A binder for this site must cover exposed hydrophobic side chains while also satisfying a cluster of acidic residues with arginines among them. The mostly helical surface belongs to a RelE/StbE family addiction module toxin from Bacillota, and the binder is a 91-residue helical miniprotein. All structures and binding outcomes here are computed predictions, not measurements.

Target sequence: MKYKIVRTDKADEQLREITFYIAEDSGSIDIALNYLDKIEAAINDLEDFSMSGSIPRYSILRKQGYRVLIVERHLIFYKVDDNKRTVIIYAIVDGRREYRNLI

Starting binder: DELERIYERFARAGNAGLAAIALLAIRDIRRNPREPSFIRRQIRLLRQIEADFRRLRREASGEERELIDAMIRHLREARRELERRLREAEQ

Co-folded model of the target and the binder:
């Protein structure tokens, strides 16, 4: 049975920021949108595999119930609400930077 | 696709980030968003992007201005489609 995927406003804003900067850095819309497609494909897989993400390295995030998908250099933080059969995407951040304040 | 060619030409003029965000916003409409609150947020986003293009238009001339005008028309059409969907969703 498939889980519903929803994204928070913050996650949407972060995805737009990632898309913007990849396009600016590369000079290519195609490169930016191809990267976005990889992120969206990984998120969409959670419809069938909601618990497939890794456990976060920081204990505060683990205790809050976060799981993590890794796509290239970005981390996708999400939670699973089993009662509502819903996956909630909370943040999409650069894993090489200090991200705890961005979640 | 004529839309994608217009945005690619604009991106080559040095505005790839804004072009990518505009295409992303229009692509999200093709997913046929279902929730009125999501539709309202997308309408607001399209208005913000259009305002950014209008600022660039003031400093542009010749072909660059024509490309910006085409993109603004596109953003307006997308926003009007969302406004129609919002009216239908609230019925």
């Amino acid at each position: 049975m498939k889980y519903k995927i929803v994204r928070t406003d913050k996650a949407d804003e972060q995805l737009r920021e990632i898309t913007f900067y990849i396009a600016e850095d590369s000079g290519s819309i195609d490169i930016a949108l191809n990267y976005l497609d990889k992120i969206e494909a990984a998120i969409n897989d959670l419809e069938d595999f909601s618990m497939s993400g890794s456990i976060p390295r920081y204990s505060i995030l683990r205790k809050q119930g976060y799981r993590v998908l890794i796509v290239e250099r970005h981390l996708i933080f999400y939670k699973v609400d089993d009662n509502k059969r819903t996956v909630i995407i909370y943040a999409i951040v650069d894993g090489r930077r200090e991200y705890r304040n961005l979640i | 696709d004529e839309l994608e060619r217009i945005y690619e030409r604009f991106a080559r003029a040095g505005n790839a980030g804004l072009a990518a965000i505009a295409l992303l916003a229009i692509r999200d409409i093709r997913r046929n968003p279902r929730e009125p609150s999501f539709i309202r947020r997308q309408i607001r986003l399209l208005r913000q992007i259009e305002a950014d293009f209008r600022r660039l238009r003031r400093e542009a001339s010749g072909e660059e201005r024509e490309l910006i005008d085409a993109m603004i028309r596109h953003l307006r059409e997308a926003r009007r489609e969302l406004e129609r969907r919002l009216r239908e969703a609230e019925q």

Each mutant is made from, and compared with, the template, meaning the best design so far. Residues belong to the binder unless marked as the target's.

Problem: Gly17, in helix 2, hydrogen-bonds through its backbone to target Glu24. Would Gly17→Trp help or hurt the predicted interaction?

Solution: Hurt, and badly. The mutant has no reliable placement on the target. Glycine probably lets this helix approach too closely to leave room for an indole ring.

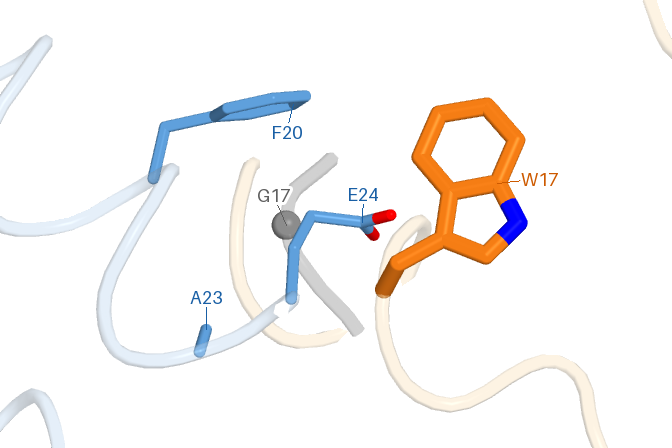
Gly17→Trp on the template's pose beside target Phe20, Ala23 and Glu24, with the old residue gray, the new orange and the target blue. Dashes in these pictures mark polar contacts in a single prediction; only those that persist from model to model count as bonds in the text.

Problem: Ile21, in helix 2, rests against target Phe20, while Glu59, in helix 3, has no lasting contact. Is the Ile21→Leu, Glu59→Arg mutant predicted to be the better binder?

Solution: No, it is predicted comparable, and the template stays. Leu21 touches target Arg16 and Phe20, Leu24 gains target Thr19, and Arg59 finds no partner. Exchanging hydrophobic isomers seems to matter little in this setting.

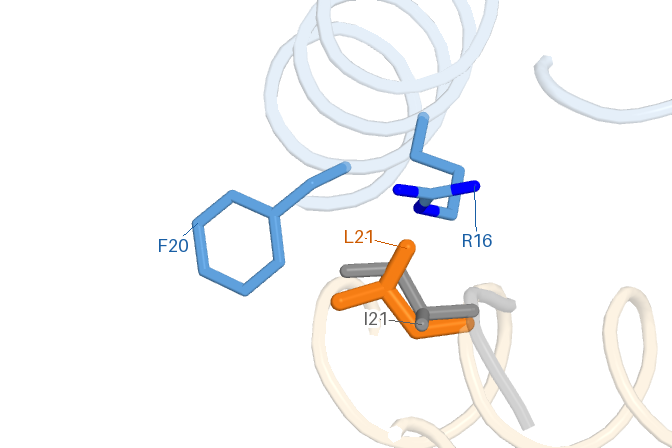
Ile21→Leu with target Arg16 and Phe20.

Problem: Phe38, in helix 3, only grazes target Asp12. Does Phe38→Gly make this a better binder in the prediction?

Solution: Yes, a far better one, and it becomes the template. Gly38 makes no steady contact, but Tyr7 replaces Ala11 against target Ile29, Leu24 reaches target Thr19, and Arg27 loses its salt bridge to target Asp37. Removing a bulky ring beside a carboxylate may let the binder settle differently.

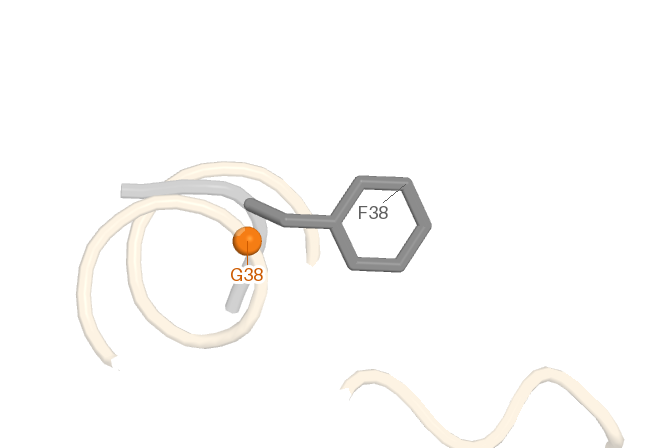
Phe38→Gly, overlaid on the mutant's pose, with no target residue close enough to draw.

Problem: In helix 2, Ala16 lies against target Ala23 and Gly27, and Ile21 against target Arg16 and Phe20. Do Ala16→Gln and Ile21→Phe leave predicted binding unchanged?

Solution: No, it falls sharply, and no dependable pose emerges. Both side chains grow where the surfaces already meet, so crowding is plausible, though either mutation could be responsible.

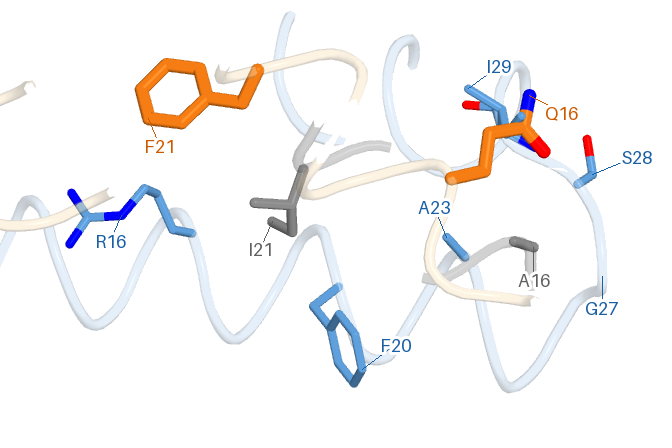
Ala16→Gln and Ile21→Phe on the template's pose, near target Arg16, Phe20, Ala23 and Gly27.

Problem: Gln48, in helix 3, hydrogen-bonds to target Asp9 and Arg16. Would you expect Gln48→Glu to destabilise the complex?

Solution: Yes, it is predicted to be greatly destabilised. Glu48 holds neither partner. Glutamate has nearly the same shape, but it cannot donate a hydrogen bond, and repulsion from target Asp9 and neighbouring acids probably outweighs any attraction to the arginine.

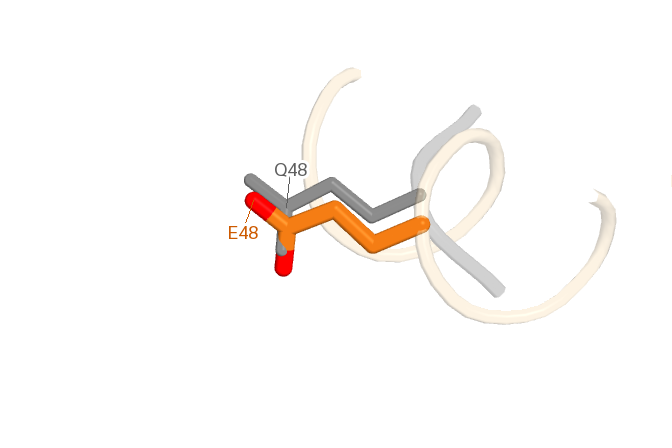
Gln48→Glu, overlaid on the mutant's pose, with no target residue within drawing range.

Problem: Ile6, in helix 1, has no steady contact, and Leu45, in helix 3, leans on target Asp12. Would Ile6→Glu with Leu45→Phe help or hurt?

Solution: Hurt, by a wide predicted margin. Phe45 meets target Arg16 and the pose shifts, parting Ile21 from that arginine and Tyr7 from target Ile29. The larger ring may displace the binder, but an effect of Glu6 cannot be excluded.

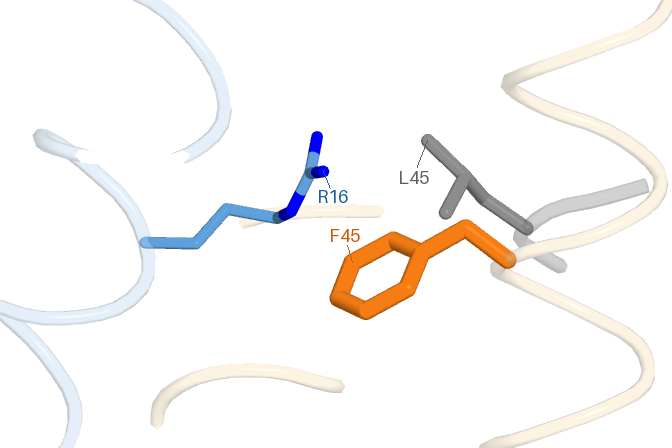
Leu45→Phe, overlaid on the mutant's pose, with target Arg16.

Problem: Ala11, in helix 1, brushes target Ile29, and Leu18, in helix 2, brushes target Phe20. Is the Ala11→Met, Leu18→Phe mutant predicted to bind better?

Solution: No, it is predicted far worse, with no trustworthy placement. A light contact need not mean spare room, and either larger side chain might obstruct the fit.

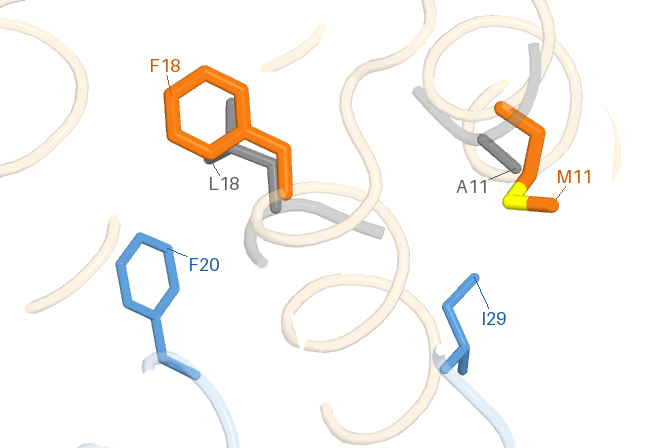
Ala11→Met and Leu18→Phe on the template's pose, with target Phe20 and Ile29.

Problem: Ile21 contacts target Arg16 and Phe20, and Glu59 has no regular partner. With Gly38 present, do Ile21→Leu and Glu59→Arg make a better binder?

Solution: Yes, they are predicted to, and both join the template. Leu21 only skims target Arg16, but Leu24 and Gln48 now pack against that residue, giving up packing with target Leu36 and Asp9 respectively. Arg59 stays unengaged, although its charge might suit the acidic site from a distance. The contacts do not single out either mutation, and the pair's earlier neutral result suggests that its value depends on the background.

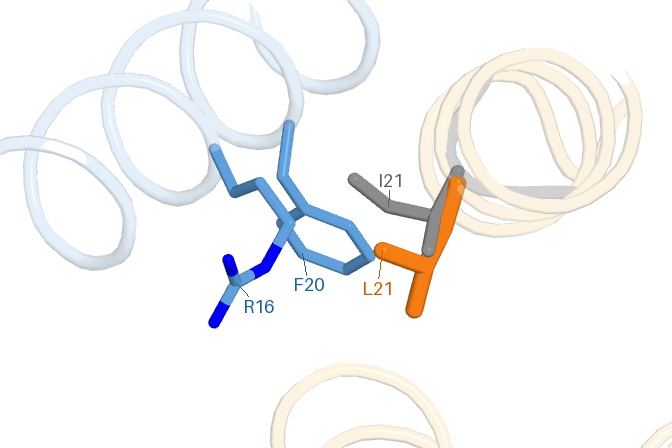
Ile21→Leu beside target Arg16 and Phe20.

Problem: Arg44, in helix 3, forms a salt bridge with target Asp9. Does Arg44→Asn leave predicted binding unchanged?

Solution: Yes, essentially, so the template keeps arginine. Asn44 hydrogen-bonds to the same aspartate, and Arg55 gains a salt bridge to target Glu13. Together these may compensate for the lost ion pair.

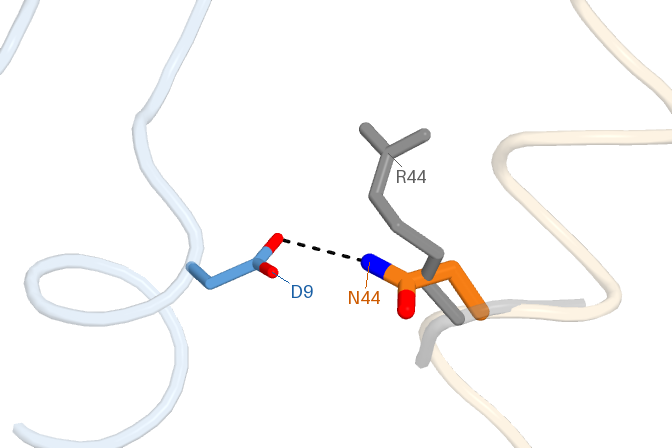
Arg44→Asn with target Asp9.

Problem: Arg41, in helix 3, forms a salt bridge with target Asp12 and sits near the like charge of target Arg7. Would you expect Arg41→Val to destabilise the complex?

Solution: Yes, the modelled complex is much less stable. Val41 has no steady contact, Arg44 loses target Asp9, and Ile49 leaves target Arg16. The salt bridge probably anchors this helix and is worth more than the nearby repulsion costs.

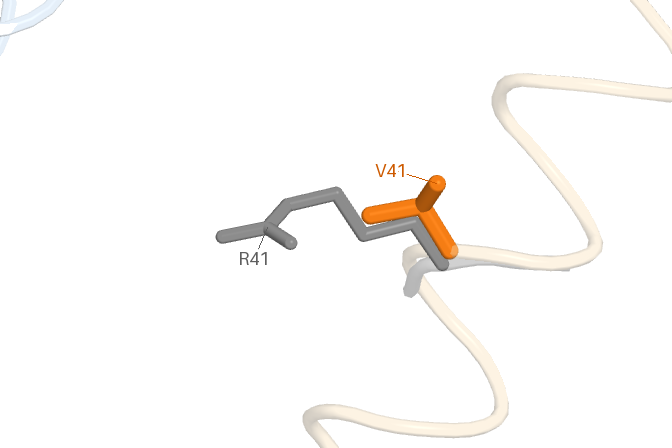
Arg41→Val, overlaid on the mutant's pose, with no target residue near enough to show.

Problem: Tyr7, in helix 1, covers target Ile29, and Leu24, in helix 2, sits against target Arg16 and Thr19. Would Tyr7→Val with Leu24→Gln help or hurt?

Solution: Hurt, according to the prediction. Both positions keep their partners, Gln24 adds target Leu36, and Arg27 pairs with target Asp37, so the contacts do not explain the loss. Valine may cover less surface, or the amide may be costly to bury.

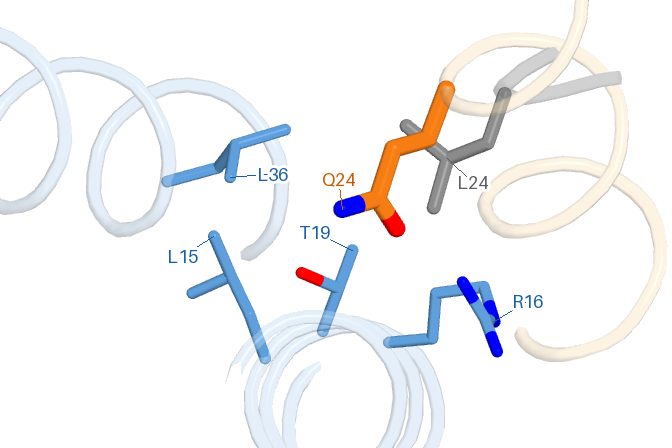
Leu24→Gln with target Leu15, Arg16, Thr19 and Leu36.

Problem: Ala11 lightly touches target Ile29, and Leu24 meets target Arg16 and Thr19. Is the Ala11→Trp, Leu24→Gln mutant predicted to be the better binder?

Solution: No, it is predicted far worse, and its pose is uncertain. The previous mutant kept its contacts with Gln24, which casts suspicion on the bulk of Trp11 without isolating it.

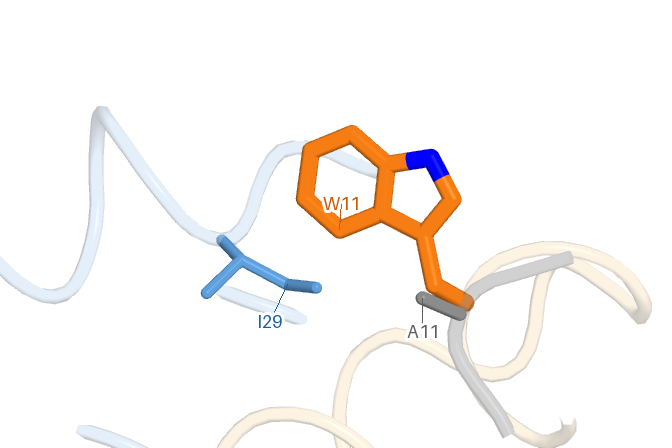
Ala11→Trp on the template's pose, with target Ile29.

Problem: Gln48 lies along target Arg16 and hydrogen-bonds to it. Does Gln48→His make this a better binder?

Solution: No, predicted binding is about the same, and glutamine stays. His48 rests against target Asp9 instead. Unlike glutamate, histidine is mostly neutral and can donate hydrogen bonds, which may make it acceptable among acids.

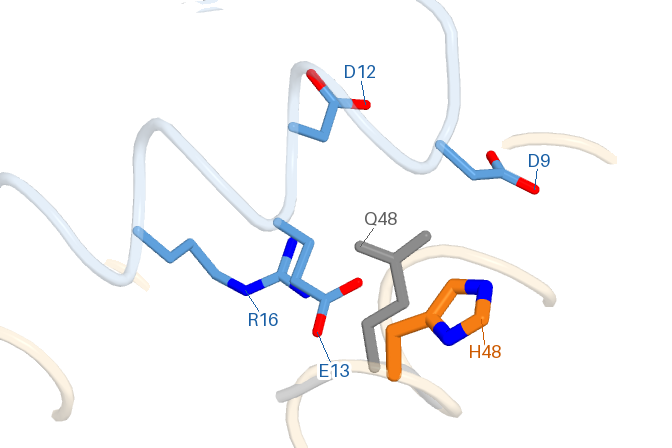
Gln48→His with target Asp9, Asp12, Glu13 and Arg16.

Problem: Gly17 grazes target Phe20, Ala23 and Glu24, while Leu21 just reaches target Arg16. Do Gly17→Asn and Leu21→Gln leave predicted binding unchanged?

Solution: No, it drops steeply. The binder adopts a different pose in which Asn17 has no lasting contact and Gln21 still skims target Arg16. Crowding at position 17 would agree with the tryptophan result, though polarity at 21 may contribute.

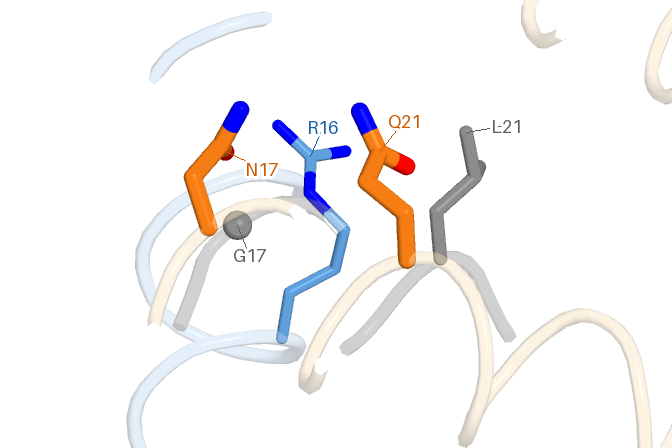
Gly17→Asn and Leu21→Gln, overlaid on the mutant's pose, with target Arg16.

Problem: In helix 3, Leu45 touches target Asp12 and Leu56 packs against target Phe20. Would you expect Leu45→Ala with Leu56→Pro to destabilise the complex?

Solution: Yes, it is predicted to be less stable. Neither new residue holds a contact. Alanine is probably too short, and proline, lacking a backbone NH, may also distort the helix. Their separate costs are unknown.

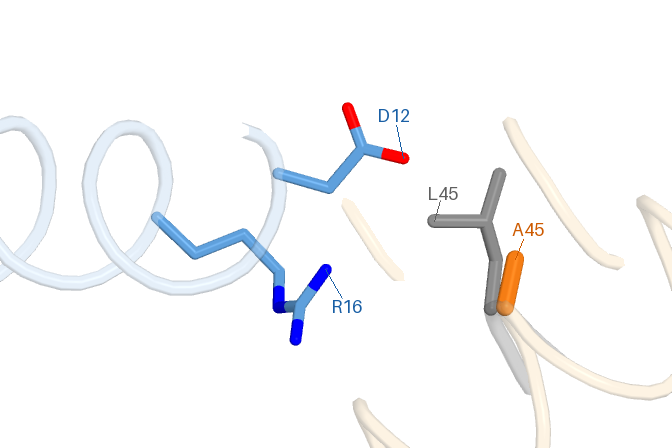
Leu45→Ala with target Asp12 and Arg16.

Problem: Gly17 sits lightly against target Phe20, Ala23 and Glu24, and Arg41 pairs with target Asp12 near target Arg7. Would Gly17→Thr with Arg41→Trp help or hurt?

Solution: Hurt severely, the prediction says, and no reliable pose is found. Threonine adds a branched side chain at a close approach, and tryptophan cannot form a salt bridge. Either might suffice.

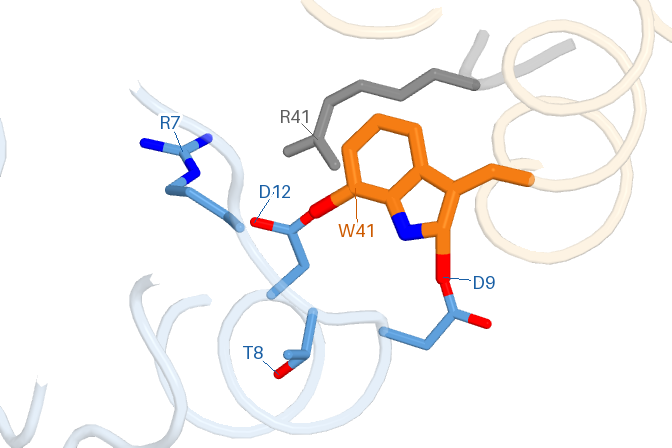
Arg41→Trp with target Arg7, Thr8, Asp9 and Asp12.

Problem: Ala16 nestles against target Ala23 and Gly27, while Ala51, in helix 3, has no steady partner. Is the Ala16→Pro, Ala51→Arg mutant predicted to bind better?

Solution: No, it is predicted comparable, and the template stands. Pro16 keeps both contacts and Arg51 gains none. Proline is probably tolerated because it is compact and lies near the start of helix 2, where a backbone NH is less needed.

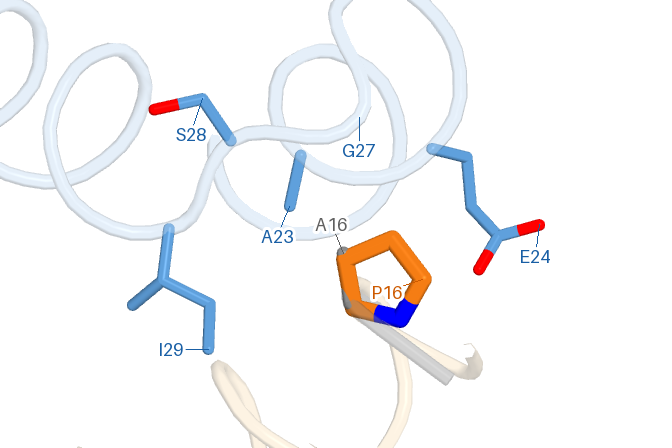
Ala16→Pro with target Ala23, Glu24, Gly27, Ser28 and Ile29.

The best design of the series carries Ile21→Leu, Phe38→Gly and Glu59→Arg. It is predicted to bind far better than the start, with a confidently modelled interface.

Final binder: DELERIYERFARAGNAGLAALALLAIRDIRRNPREPSGIRRQIRLLRQIEADFRRLRRRASGEERELIDAMIRHLREARRELERRLREAEQ

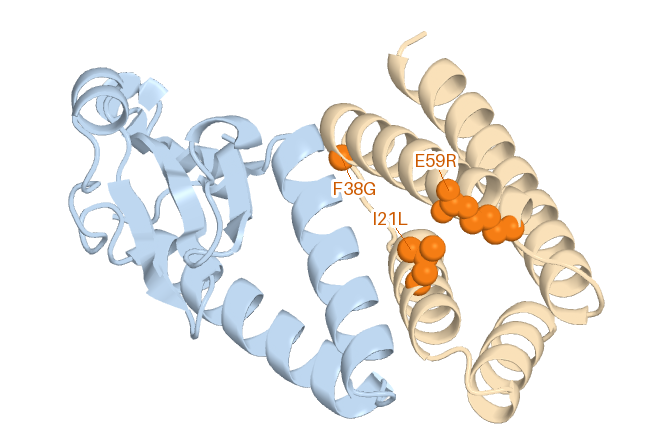
The final complex, with the target pale blue, the binder pale orange and side chains that differ from the start as orange spheres.

The predictions favor a binder that answers the target's charged patch with helix 3. Position 41 needs a partner for target Asp12, which arginine supplies. Position 44 accepts arginine or asparagine opposite target Asp9, and position 48 accepts glutamine or histidine but not glutamate. Leu45 rests on target Asp12, while Ile49 packs against target Arg16 and Asp52 forms a salt bridge with it.

Across the rest of the site, the predictions favor close hydrophobic packing: Tyr7 and Ala19 on target Ile29, Leu24 on target Arg16 and Thr19, and Leu56 on target Phe20. They also favor glycine at 17, compact alanine or proline at 16, and glycine over phenylalanine at 38, with Leu21 and Arg59 helping as a pair once Gly38 is present. Added bulk at 11 or 18, aromatic rings at 21 or 45, glutamine at 16, 21 or 24, and proline at 56 are best avoided, although these cautions rest on paired mutations.